A histidine in one of the target's loops is the most distinctive residue of this site: its ring can both pack against side chains and hydrogen-bond to them. The target is the chromophore lyase CpcT/CpeT from Prochlorococcus, possibly just one domain of it, and the binder is a 63-residue minibinder with two helices joined by a loop. All structures and binding effects here come from computer prediction, not from the bench.

Target sequence: MDYSEETTAKSFAKIFSGHFTNKQQANKYPKDFAHINIFVRPLEFKLFDSLSFYSEQSYDHSPWSPYRQAVQKINIKKGLIILETYNLKNHKRVAGAGFNLELINYINRDDLIPRFGCEMHFIEPKKGHYRGSLRPGKTCFINREGQETYLLSKVEINKKKWVSIDEGYDVQTDKKVWGSENGPYEFLRVEE

Starting binder: MKKELKKIVKYLKDKLTSLKANIKFFKSKEDDNPPFKEKLKLAQKLYKIYKKFYKFFKKLSKE

A model of the two together, with the target as the first chain:
Amino acid sequence: MDYSEETTAKSFAKIFSGHFTNKQQANKYPKDFAHINIFVRPLEFKLFDSLSFYSEQSYDHSPWSPYRQAVQKINIKKGLIILETYNLKNHKRVAGAGFNLELINYINRDDLIPRFGCEMHFIEPKKGHYRGSLRPGKTCFINREGQETYLLSKVEINKKKWVSIDEGYDVQTDKKVWGSENGPYEFLRVEE
Amino acid sequence: MKKELKKIVKYLKDKLTSLKANIKFFKSKEDDNPPFKEKLKLAQKLYKIYKKFYKFFKKLSKE
């Protein structure tokens, strides 16, 4: 990774890391949006030769039982920021590491399983503002109650906000079968 | 001491607000999302517990 790429990765990591909540949105529209917390915590170079992160998402009332956990590694190619995603074999052991940072020390390389086809691609259309989407090609598959779907995920992140949409589509019909029905989740960064 | 009790009361009130929102969310979606029925039961149980603590600490903060 050259100097320009290292600077790009560090700038992205500063914006991508933190605690985000949609508390205001969920309070205003409770039937449409659950109150969720997103934590993204830097792992620096502990696991890879490149910057990586531990992330988790949970309902506010169940912080020790996140419904989504991942390790993500930065790879930069020709200005494109690529997040390579890994699942955790022992995910329960580190559940809550987003706010109980001592648990991050239990994340190790042997626990990681690559989740191929689910890479997120980010661009920086404006300084300090990032727009991400899944890699093209409908390659990130999720089986939902016996139905095979592919994920489309879009996110916009800056120093104040994390705005995202996740949707699942039937692989044969390309029809939406799950996901956001009432517009994007709108998270605000929580000062720490 | 009074300052710390006010922090606890605020925390509990915020949790109750969040629980109330998520209870409404799970109720509105449970017919199409069966796993939300169990999440609803948990949220309702936690709401009752947090409300009991809220009442206790709110009373204590006034004494």

That histidine is target His61, initially flanked by binder Leu19, Asn22, Phe26, Ala43 and Leu46. Substitutions are always in the binder, and each design is compared with the reference, meaning the best design so far.

## Design 1: L5I

Binder Leu5, in the first helix, makes no lasting target contact. Binding-wise, the L5I variant is predicted to be about unchanged. Isoleucine stays clear of the target too and is similarly hydrophobic, which probably explains it. Leu5 stays.

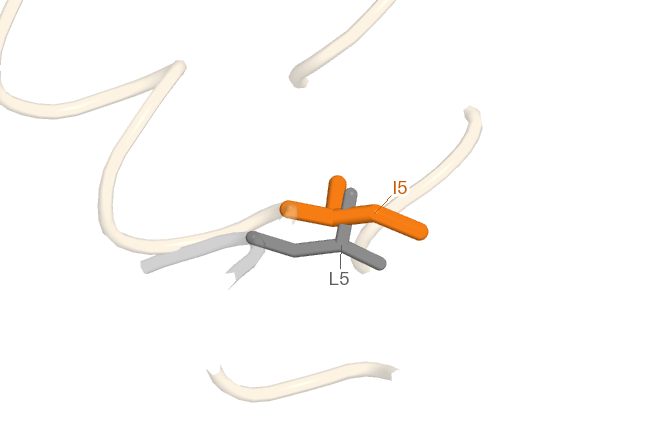
L5I, with no target residue near enough to draw; close-ups show old side chains in gray, new ones in orange and target residues in blue. Throughout, dashed lines are the polar contacts of just the one model drawn; the text goes by what most predictions agree on, which may be fewer bonds.

## Design 2: N22K

Binder Asn22, in the first helix, packs against target Ala34, His35 and His61, and hydrogen-bonds to His61 and the His35 backbone. Following N22K, the complex shows greatly impaired predicted binding. No reliable pose emerges. A long, charged lysine probably fits poorly where a compact amide bridges the histidines, so Asn22 stays.

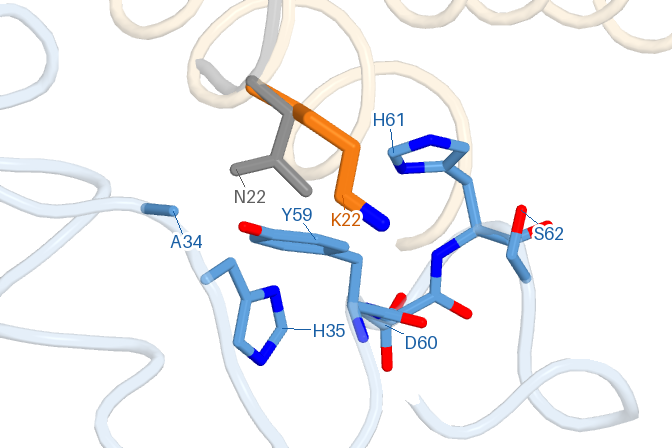
N22K laid onto the earlier pose, with target Ala34, His35 and Tyr59 through Ser62.

## Design 3: A43S

Binder Ala43, in the second helix, rests against target His61. The way I see it, A43S is a predicted loss for binding. Serine does hydrogen-bond to His61, but that may not repay the cost of taking a hydroxyl out of water. The reference keeps alanine.

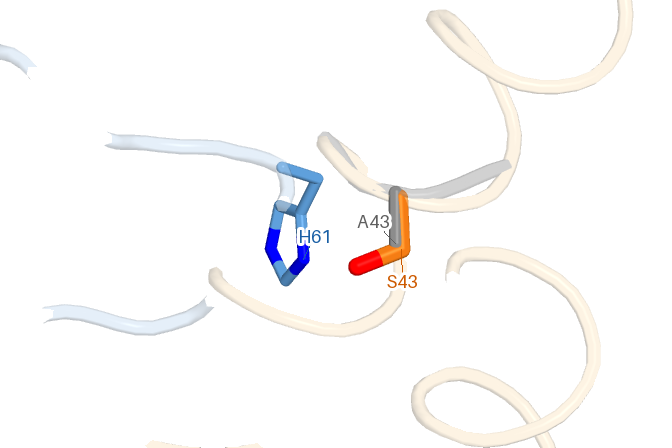
A43S with target His61.

## Design 4: N33Y

Binder Asn33, in the connecting loop, hydrogen-bonds to target Arg144. Looking at N33Y, the computed binding verdict is favorable. Tyrosine trades that bond for packing against target Arg144 and Glu145, plausibly because a broad ring lies well along these long side chains. This becomes the reference.

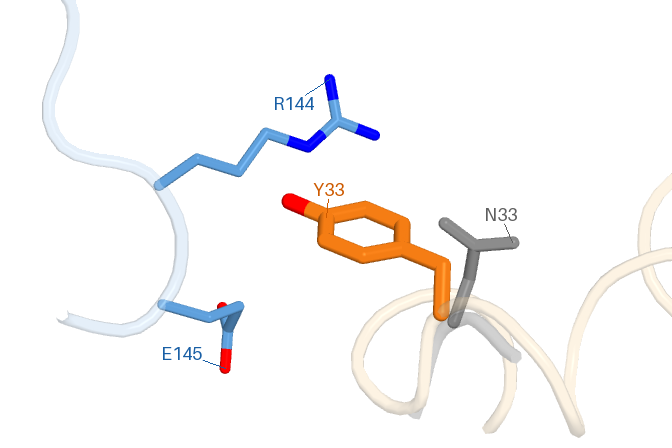
N33Y with target Arg144 and Glu145.

## Design 5: A21S

Binder Ala21, in the first helix, only grazes target Ala26, Asn27 and Pro30. For A21S, the modelled verdict is strongly detrimental. The binder has no dependable placement. Such light contacts hardly explain this, though serine is less helix-friendly and may dislike the nonpolar surroundings. Ala21 stays.

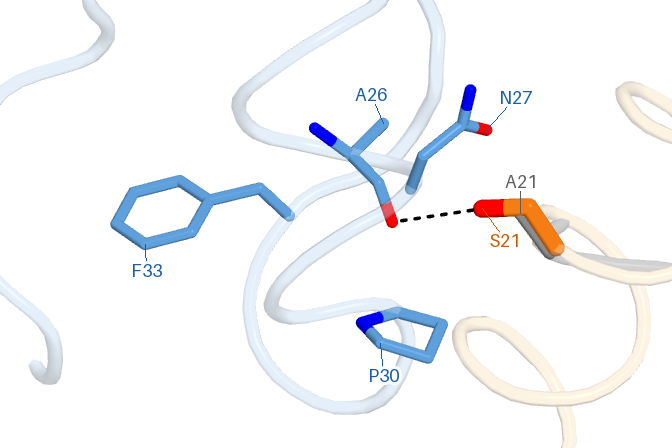
A21S with target Ala26, Asn27, Pro30 and Phe33.

## Design 6: I8T

Binder Ile8, in the first helix, has no persistent target contact. When I8T is introduced into the reference, predicted binding declines sharply. Threonine makes none either, so contacts offer no explanation; perhaps isoleucine helps hold the binder's helices together. It is retained.

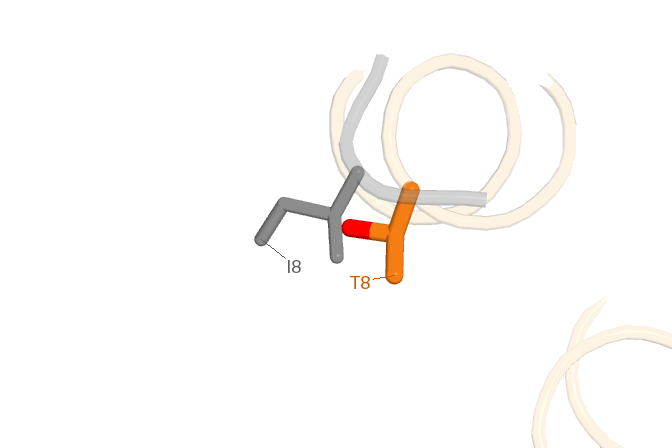
I8T, with no target residue within drawing range.

## Design 7: A21L, Y33A and A43N

Binder Ala21 brushes target Ala26, Asn27 and Pro30, binder Tyr33 lies against target Arg144 and Glu145, and binder Ala43 meets target His61. Binding-wise, this variant is predicted to be severely impaired. Its pose is uncertain. Crowding at either alanine site or removal of the ring could be responsible, but I can't separate them. None is kept.

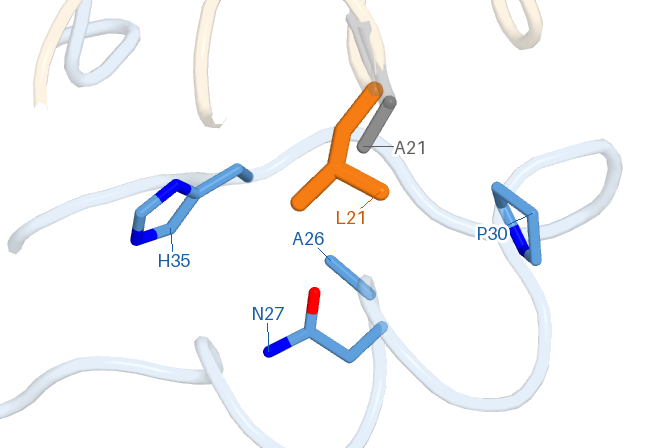
A21L with target Ala26, Asn27, Pro30 and His35.

## Design 8: K2M

Binder Lys2, at the start of the first helix, has no steady partner on the target. Following K2M, the complex shows essentially unchanged predicted binding. Methionine finds no partner either, and although binder Leu46 loses its packing on target His61, that seems to matter little here. The reference stands.

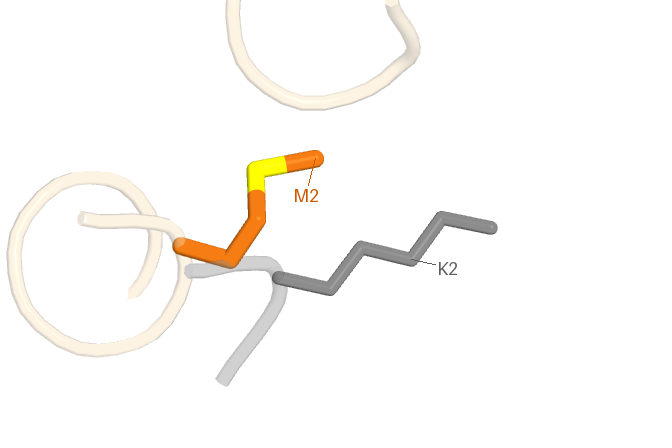
K2M, with no target residue close enough to show.

## Design 9: F25G, K29N and P35K

In the first helix, binder Phe25 packs against target Asp32, Phe33 and Ala34 and forms a backbone-to-backbone hydrogen bond with target Pro30. Binder Lys29 now only skims target Lys31, Glu181 and Asn182, while binder Pro35, in the second helix, touches target Glu145.

As I read the prediction, this combination is a major loss for binding. No convincing pose is found. I suspect F25G, since glycine removes a ring and loosens helices, but nothing isolates it. All three are dropped.

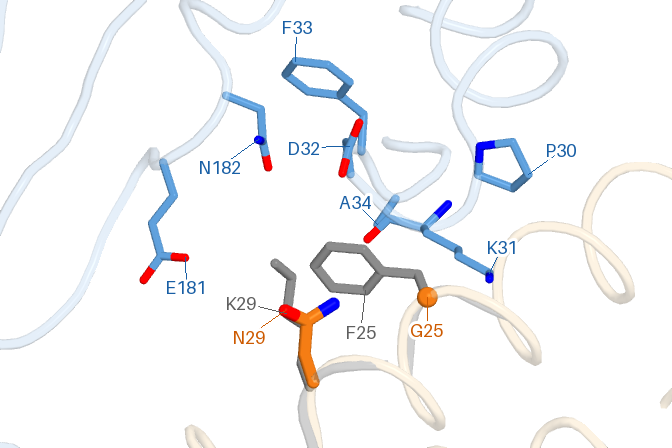
F25G and K29N laid onto the earlier pose, with target Pro30 through Ala34, Glu181 and Asn182.

## Design 10: Y33S

Binder Tyr33 leans on target Arg144 and Glu145. Looking at Y33S, the predicted binding verdict is very unfavorable. Serine keeps no stable target contact. It appears too short to offer either tyrosine's packing or asparagine's hydrogen bond, so Tyr33 stays.

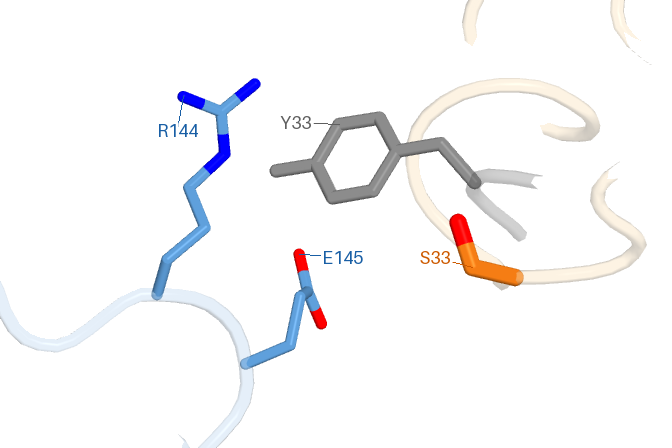
Y33S with target Arg144 and Glu145.

## Design 11: F36L

Binder Phe36, in the second helix, makes marginal contact with target Tyr59. The computed verdict on F36L is detrimental. Leucine touches Tyr59 just as lightly, leaving the decline unexplained, though the ring may support the binder's own packing. Phe36 is kept.

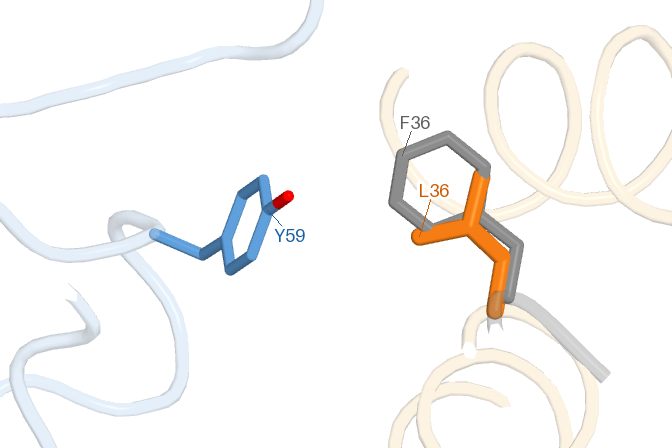
F36L with target Tyr59.

## Design 12: K24I, S28L and K29R

All three sit late in the first helix. Binder Lys24 packs against target Pro30, binder Ser28 touches target Lys31 and hydrogen-bonds to its backbone, and binder Lys29 skims target Lys31, Glu181 and Asn182. When these substitutions enter the reference, predicted binding improves.

Ile24 covers target Pro30 and Lys31, and Leu28 packs against Lys31. Arg29 now supplies a hydrogen bond to the Lys31 backbone and forms a salt bridge with target Glu181. Nonpolar side chains plausibly suit a proline ring and a lysine's carbon stem, but no single substitution can take the credit.

Elsewhere, binder Thr17, Phe36 and Lys39 gain contacts with target Asn27, Tyr59 and His61, respectively. Binder Lys15 and Ser18 give up some contact with target Asp60, and binder Phe25 loses its backbone bond. All three substitutions carry forward.

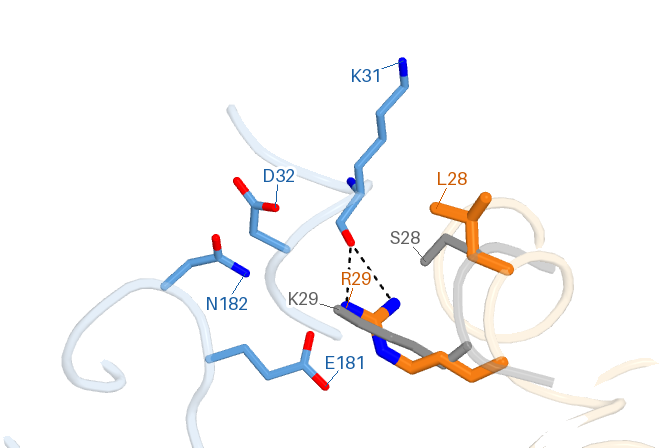
K29R and S28L with target Lys31, Asp32, Glu181 and Asn182.

## Design 13: K39H

Binder Lys39, in the second helix, packs against target Tyr59 and hydrogen-bonds to target Ser62 and the Ser65 backbone; its own backbone bonds to target His61. Binding-wise, K39H is predicted to be an improvement. Histidine gives up the serines but packs against both Tyr59 and His61 and hydrogen-bonds to His61. A compact polar ring likely suits these aromatic neighbors better than a flexible chain. This is the new reference.

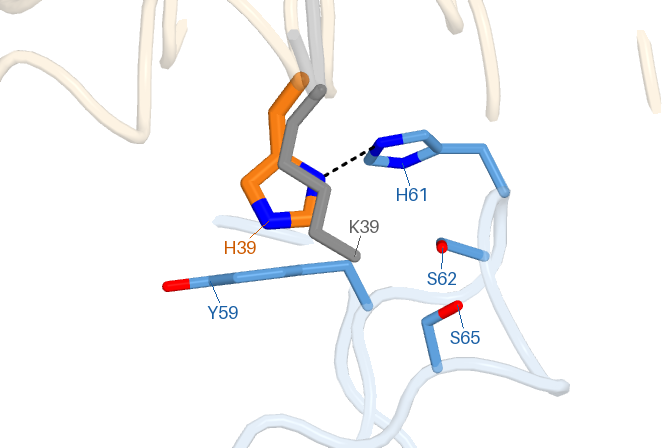
K39H with target Tyr59, His61, Ser62 and Ser65.

## Design 14: T17L, N22S and H39K

Binder Thr17, in the first helix, touches target Asn27. Binder Asn22 bridges target His35 and His61, and binder His39 engages target Tyr59 and His61. Following these substitutions, the complex shows roughly unchanged predicted binding.

Leu17 still meets target Asn27, Ser22 barely reaches the histidines, and Lys39 recovers the bond to target Ser62. Binder Leu42 gains packing on Ser62, while binder Ser18 loses target His35. Gains may offset losses, and evidently Asn22's hydrogen bonds are dispensable in this combination. The reference is unchanged.

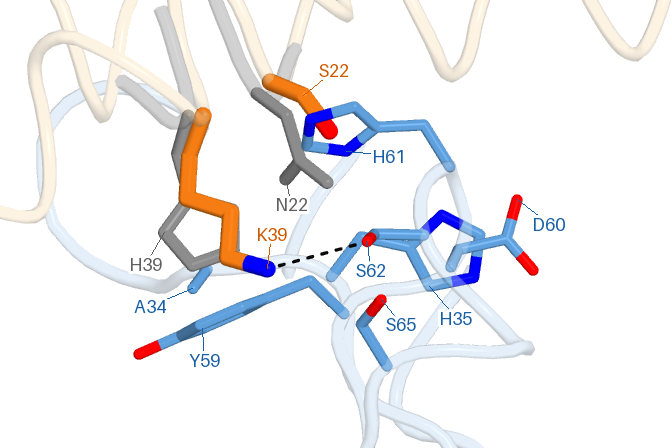
H39K and N22S with target Ala34, His35, Tyr59 through Ser62, and Ser65.

## Design 15: S18L

Binder Ser18, in the first helix, packs against and hydrogen-bonds to target His35. The way I see it, S18L is a large predicted loss for binding. Leucine merely grazes target Glu124, while the binder's Asp14 and Leu19 lose their contacts with target Lys23 and His61, respectively. The extra bulk probably displaces the helix. Ser18 stays.

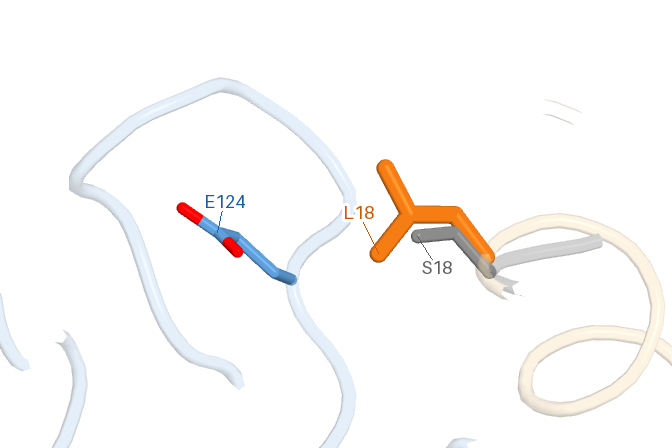
S18L with target Glu124, the old binder laid onto the new pose.

## What the target wants

The best overall is design 13, carrying K24I, S28L, K29R, N33Y and K39H. It is predicted to bind far better than the start, with a confidently modelled interface.

Final binder: MKKELKKIVKYLKDKLTSLKANIIFFKLREDDYPPFKEHLKLAQKLYKIYKKFYKFFKKLSKE

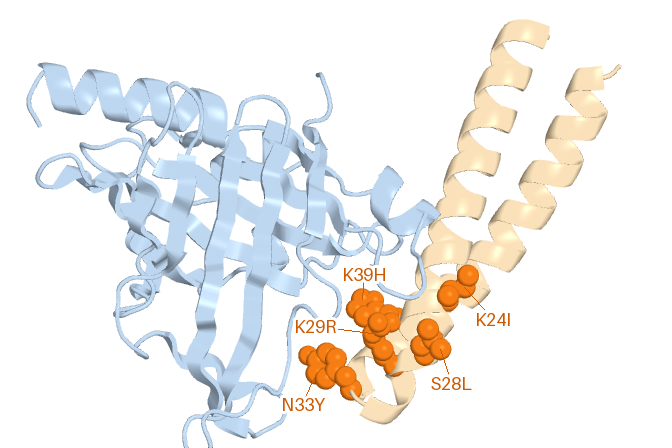
The final complex, with the target in pale blue, the binder in pale orange and side chains that differ from the start as orange spheres.

The predictions favor surrounding target His61 with nonpolar binder residues (Leu19, Phe26, Leu42, Ala43 and Leu46), plus His39, which also reaches target Tyr59. Beside target His35, they favor compact polar side chains at binder positions 18 and 22.

The target's loop from Pro30 to Ala34 takes hydrophobic cover from binder Ile24, Phe25 and Leu28, though these were never tested singly. Target Arg144 and Glu145 do best with a tyrosine ring at binder position 33. Salt bridges complete the modelled interface, pairing binder Asp14, Lys15 and Arg29 with target Lys23, Asp60 and Glu181, respectively.

In the binder, the predictions argue against leucine at 18, lysine at 22, and serine at 21, 33 or 43. They also favor keeping Ile8 and Phe36, despite their making little or no target contact.